An exposed β-strand edge flanked by hydrophobic side chains poses two problems at once: a binder has to supply matching backbone hydrogen bonds, and it has to cover the greasy surface while accommodating nearby charges. The target here, a DUF3006 domain-containing protein from Pyrinomonadaceae, presented such a site to a 64-residue minibinder. All structures were modeled, so every effect on binding is a prediction rather than a measurement.

Target sequence: MADEANKESAVTIHAVVDRIEDGDWAVLLLGDDERGRADFPLALLPSGTREGTHLRIRIEFDEESQRRVEEETRQLLERLQQKSRSKGRKEFKL

Starting binder: SSSNFIIIIENDDKEIKLTEEEFAEIGKETLKKRGYKVEDPEDVFLLFGLEFAAFLKEVLKEIN

In the starting model, the binder's first strand paired with target R56, R58 and E60. Its second strand and first helix covered the patch around target P41 and L44, its second helix reached target W25 and L80, and its third helix lay over target V11 and I59. This design was the initial running best. Below, mutations and residues belong to the binder unless marked as the target's.

E10L+L46R+I63G was predicted to diminish binding sharply. E10 had formed a salt bridge with target R58, L46 had rested against target L80 and K83, and I63 had covered target V11 and F61. The new design had no reliable pose. Losing a charge pair and two hydrophobic side chains could explain that, but their shares could not be separated.

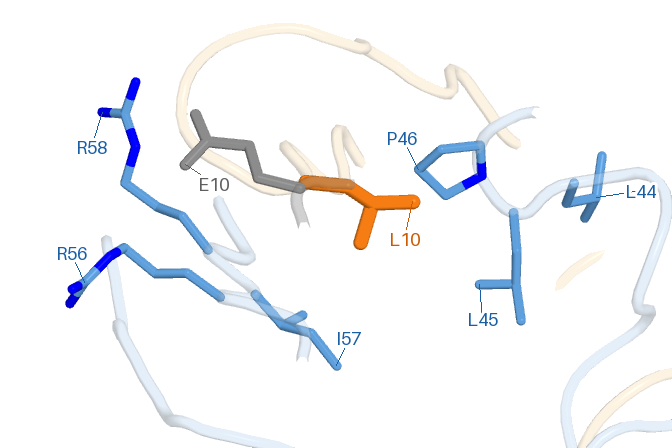
E10L near target R56, I57 and R58, with the old side chain gray, the new one orange and target residues blue. Only one of the repeated predictions is pictured each time, with dashes for its possible hydrogen bonds; the text counts only contacts that most of the models share.

The calculation strongly disfavored F5Y+N11D+K14G. F5 had sat against target I59 and F61, while loop residue N11 touched target P46 and hydrogen-bonded to the backbone of target S47, with K14 grazing both. No dependable complex emerged. Aspartate lacks asparagine's side-chain hydrogen-bond donor and glycine loosens a loop, so the loop may have suffered.

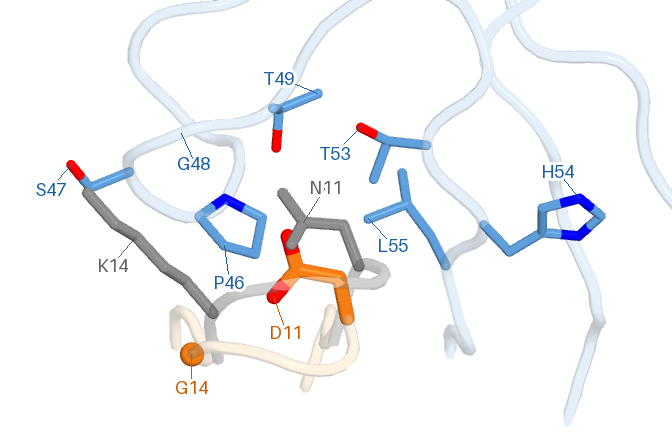
N11D and K14G beside target P46, S47 and T49.

S2E+L18P+R34L left predicted binding essentially unchanged, and the starting design remained the running best. Position 2 had no lasting target contact either way. P18 touched target L44 as L18 had, and L34 took over R34's contact with target W25. Both sites apparently accepted another nonpolar surface.

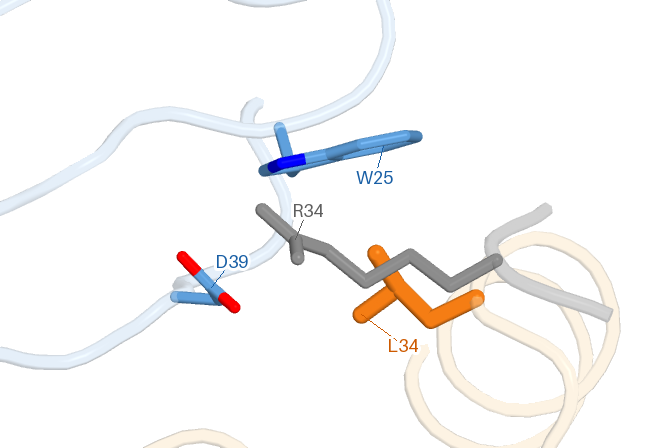
R34L near target W25 and D39, with the old binder overlaid on the new pose.

F5Y+F48L was predicted to boost binding and became the running best. Y5 kept the contacts with target I59 and F61. F48, in the second helix, had lain against target W25 and P41; L48 instead met target F40 and P41 and made a backbone hydrogen bond with target D39. The smaller side chain may have let the backbones approach. Salt bridges also appeared from R34 to target D24 and from D40 to target K83.

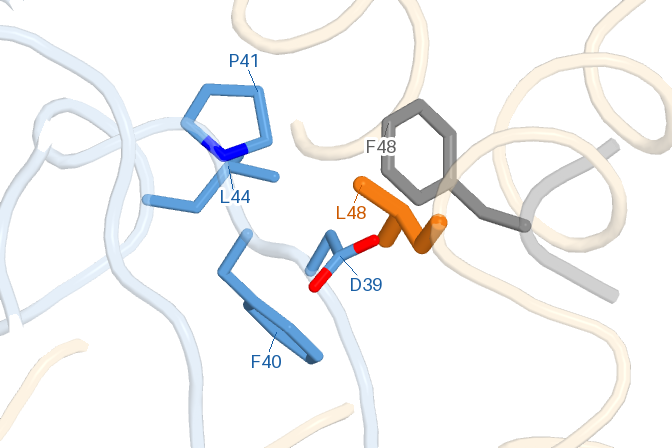
F48L among target D39, F40 and P41, with the old binder overlaid on the new pose.

With I8R+E51L, predicted binding fell steeply. I8 had paired with the backbone of target R58 and lain across the side chains of target R58 and E60, while E51 had leaned on target R37. The model found no convincing pose. Arginine at position 8 might repel target R58, and leucine at 51 removed a negative charge beside another target arginine.

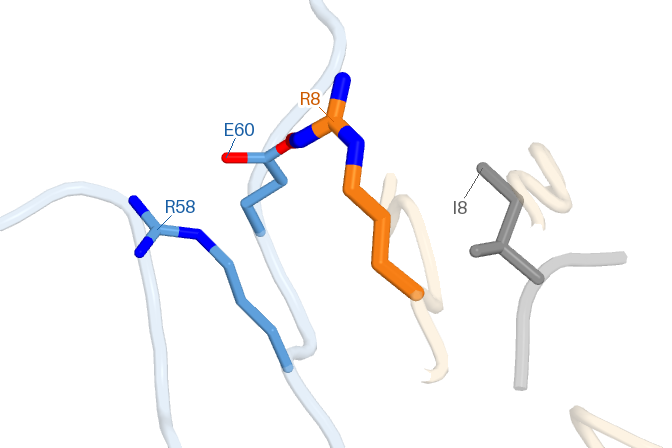
I8R next to target R58 and E60.

The calculation was indifferent to Y5F+E10Q+L50S, so it was not kept. F5 made the same contacts as Y5, and S50 gave up only a glancing touch on target S84. Q10 lost the salt bridges to target R56 and R58 but retained the backbone bond to target R56. Neither the tyrosine hydroxyl nor the charge at position 10 seemed essential.

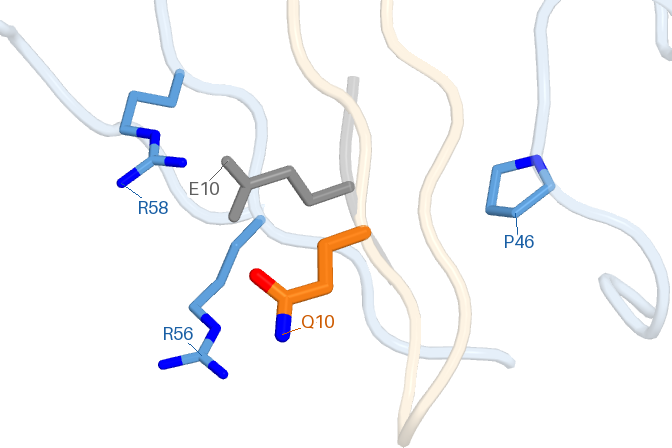
E10Q beside target R56 and R58.

I9F+I26Y+L60Y was disfavored by the calculation. I9 had nestled among target F40, L45, P46, L55 and I57; F9 kept all but L55. Position 26 moved from target A43 and L44 to target F40 and P41, and position 60 left target T73 to graze target V11. The binder shifted and F23 lost its target contacts, suggesting that the added rings were together too bulky for the earlier fit.

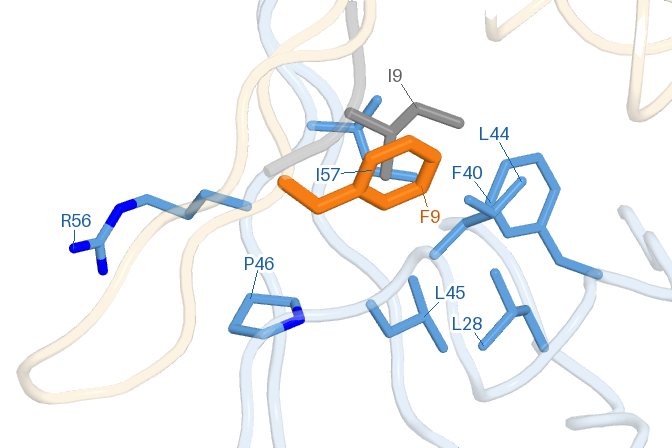
I9F among target F40, L45, P46 and I57.

A large loss of predicted binding followed I8K+L31N+E42F. Besides replacing I8 on the pairing strand, it put a polar amide where L31 had covered target W25 and removed E42's salt bridge with target R79. No trustworthy pose resulted. Both positive residues tried at position 8 had now fared badly, consistent with repulsion from target R58, though neither was tested alone.

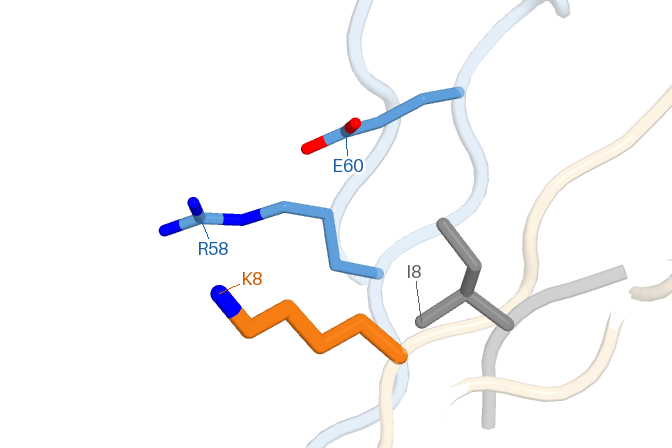
I8K alongside target R58 and E60.

I16E+E39P was predicted to diminish binding. On the second strand, I16 had covered target L44, L45 and P46, whereas E16 reached only the proline. A carboxylate is probably a poor partner for this nonpolar patch. Position 39 made no steady target contact, but proline there could have altered the loop: the pose moved, and nearby D40 and E42 lost their salt bridges.

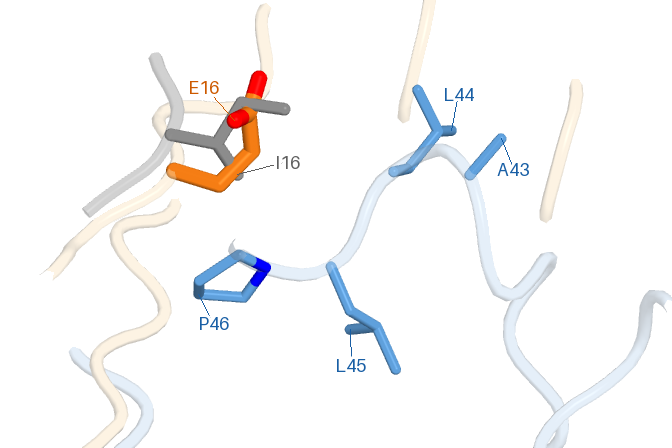
I16E by target L44, L45 and P46.

The calculation also disfavored N4S+I7F+E10V. N4 had made a backbone hydrogen bond with target D62, which S4 only brushed. F7 made firmer contact with target I59 than I7 had. V10 held the backbone bond to target R56 but lost the side-chain contact and both salt bridges. Since glutamine had been tolerated there, lost charge alone seemed an unlikely explanation; a polar side chain or the pairing at position 4 may have mattered more.

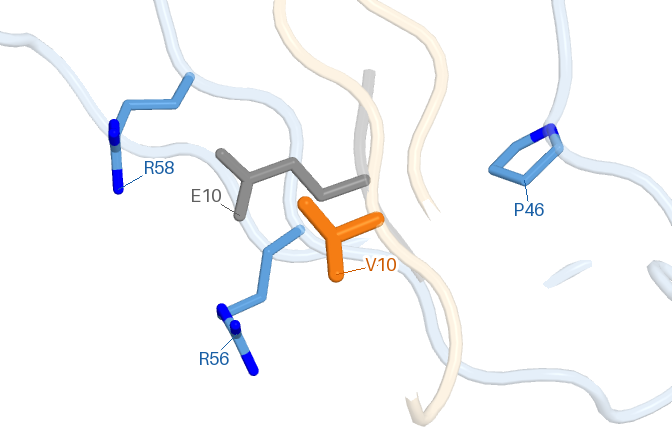
E10V near target R56 and R58.

K14F+F23Y+L48H was predicted to weaken binding greatly. K14 had hydrogen-bonded to target S47, F23 had rested on target F40 and L44, and L48 had sat against target F40 and P41. The complex could no longer be placed with confidence. Plausibly, the new hydroxyl and imidazole suited the nonpolar surface around target F40 poorly, while F14 could offer no side-chain hydrogen bond.

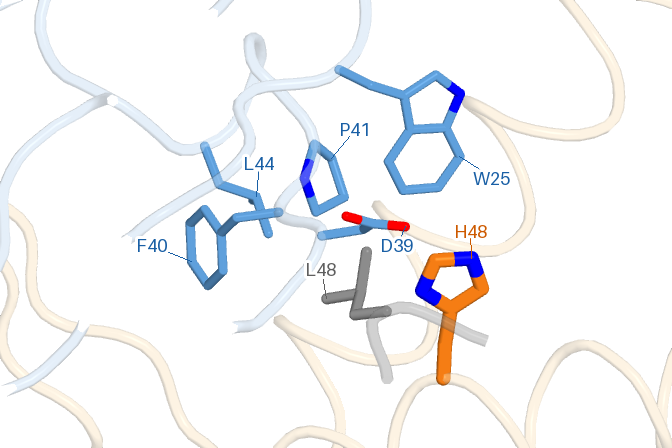
L48H among target W25, D39, F40 and P41.

I6K+T30K+V59A was strongly favored by the calculation and became the running best. K6 preserved the backbone bond with target E60. K30 stayed on target P41 but left target W25. A59, in the third helix, settled against target V11 and I59, where valine had only grazed V11. F55 also reached target V11, K17 gained a salt bridge to target E60, and R34 switched from target D24 to target E21. Alanine may have let the helix sit closer, and the lysines may have complemented nearby acidic residues, but no mutation was isolated.

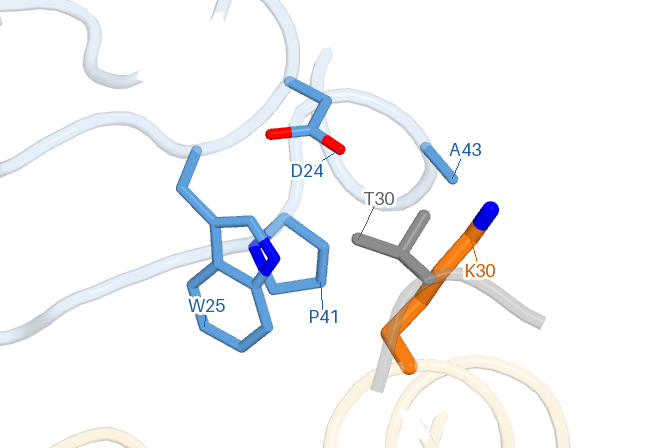
T30K near target D24, W25 and P41.

L18Y+E51D+I63L was predicted to boost binding further and took over as the running best. L18 had only skimmed target L44; Y18 lay against it and hydrogen-bonded to the backbone of target A43 and L44. D51 kept its contact with target G36 and added a bond to the backbone of target R37. L63 extended its reach from target F61 alone to target V11, I59 and E60 as well. K6 also gained a salt bridge with target D62. These additions presumably outweighed the contacts that I9 and I16 lost.

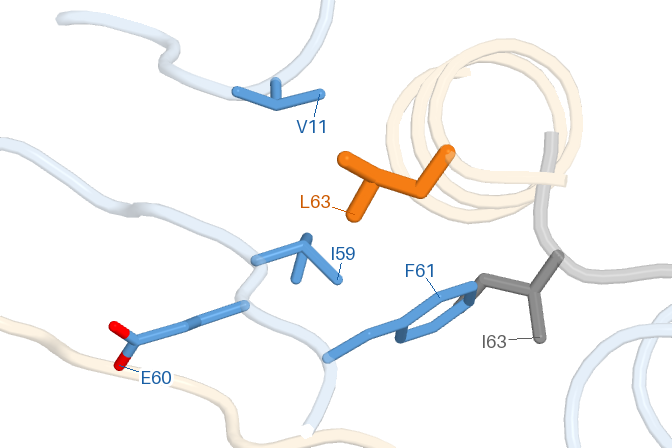
I63L against target V11, I59, E60 and F61, with the old binder overlaid on the new pose.

D40S+L60K was heavily disfavored by the calculation. Position 40 had no steady target contact before or after, and position 60 traded a faint touch on target I59 for one on target L76. L63 lost its contact with target E60. Such small changes did not explain the drop, although lysine might have disturbed the binder's own hydrophobic packing.

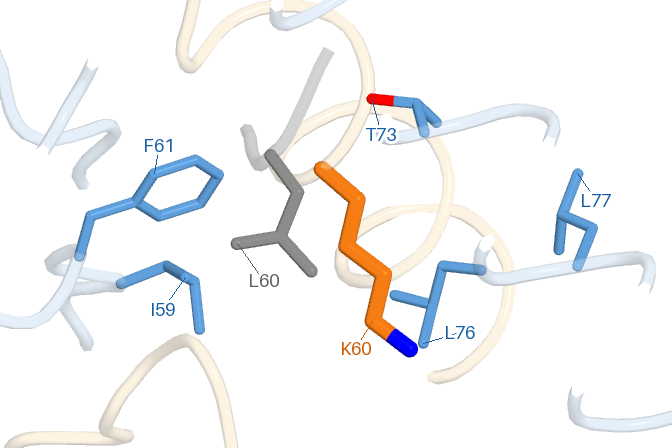
L60K near target I59, T73 and L76.

Predicted binding dropped markedly with E20L+F23H. Position 20 stayed clear of the target, and H23 still touched target F40 and L44. However, L48 lost target F40 and Y18 lost its bond to target A43, even as I9 and I16 regained contacts. Together with the earlier F23Y design, this suggested that position 23 prefers a ring without polar atoms, though both designs carried other mutations.

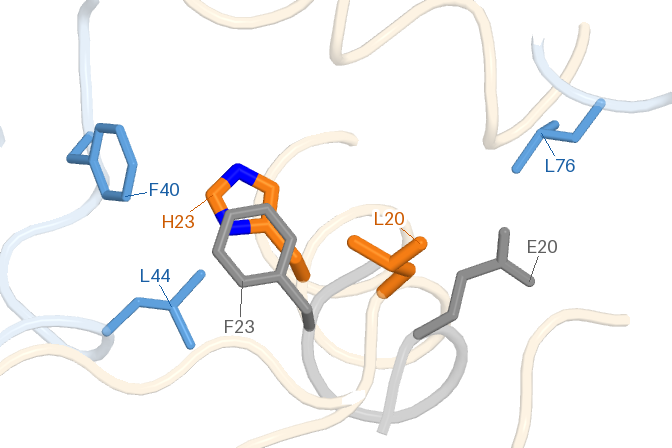
F23H and E20L, with target F40, L44 and L76.

E15V+D40I+N64M was predicted to diminish binding substantially. E15 had brushed target R58 and N64 had brushed target F61 and V69; none of the three new residues held a target contact. The pose shifted, costing K6 its salt bridge, I7 its contact with target I59 and I9 its contact with target F40. The cause was unclear, but both replacements of D40 had accompanied large losses, hinting at a role in shaping the binder's loop.

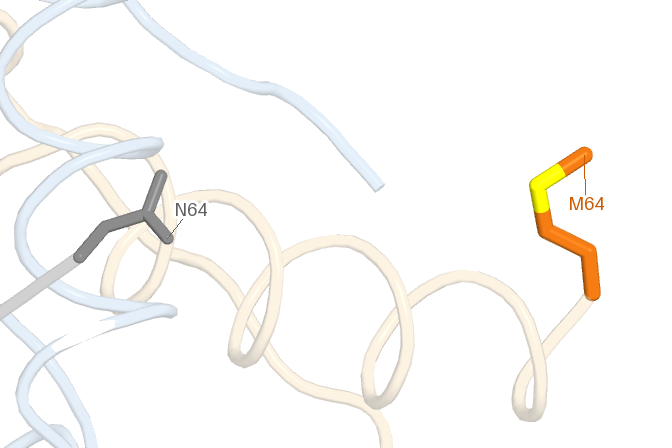
N64M, with the old binder overlaid on the new pose and no target residue close enough to draw.

The best design overall carried F5Y+I6K+L18Y+T30K+F48L+E51D+V59A+I63L. It was predicted to bind far better than the start, with a confidently modeled interface.

Final binder: SSSNYKIIIENDDKEIKYTEEEFAEIGKEKLKKRGYKVEDPEDVFLLLGLDFAAFLKEALKELN

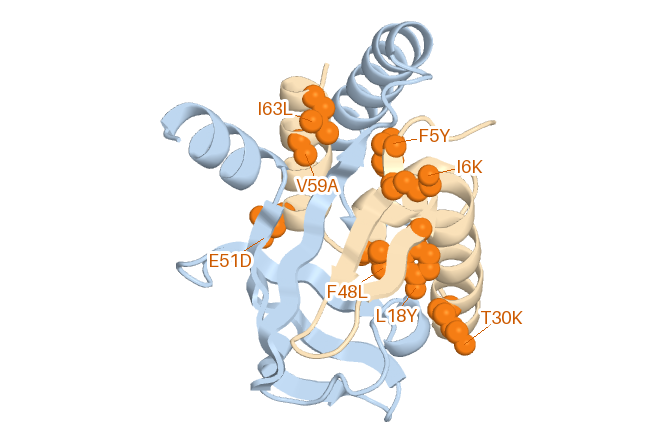
The final complex, with the target pale blue, the binder pale orange and side chains that differ from the start shown as orange spheres.

For this target, the predictions favor a strand whose positions 6, 8 and 10 pair with the backbone of target E60, R58 and R56. The preferred side chains are lysine at 6 near target D62, isoleucine at 8, and glutamate or glutamine at 10, with either tyrosine or phenylalanine at 5. The patch from target F40 to P46 appears to want nonpolar cover from I9, I16, F23, I26 and L48. Around it, Y18, N11, K14 and D51 supply hydrogen bonds, and L31 and R34 cover target W25. Over target V11 and I59, the favored helix combines F55, a small A59 and L63.

The calculations argue against positive charge at position 8, acid at 16, polar rings at 23 or 48, and added bulk at 9, 26 and 60 together. They also counsel keeping D40 and L60, despite their scant target contact in the final model. Because every mutation came with others, these preferences remain inferences from combinations.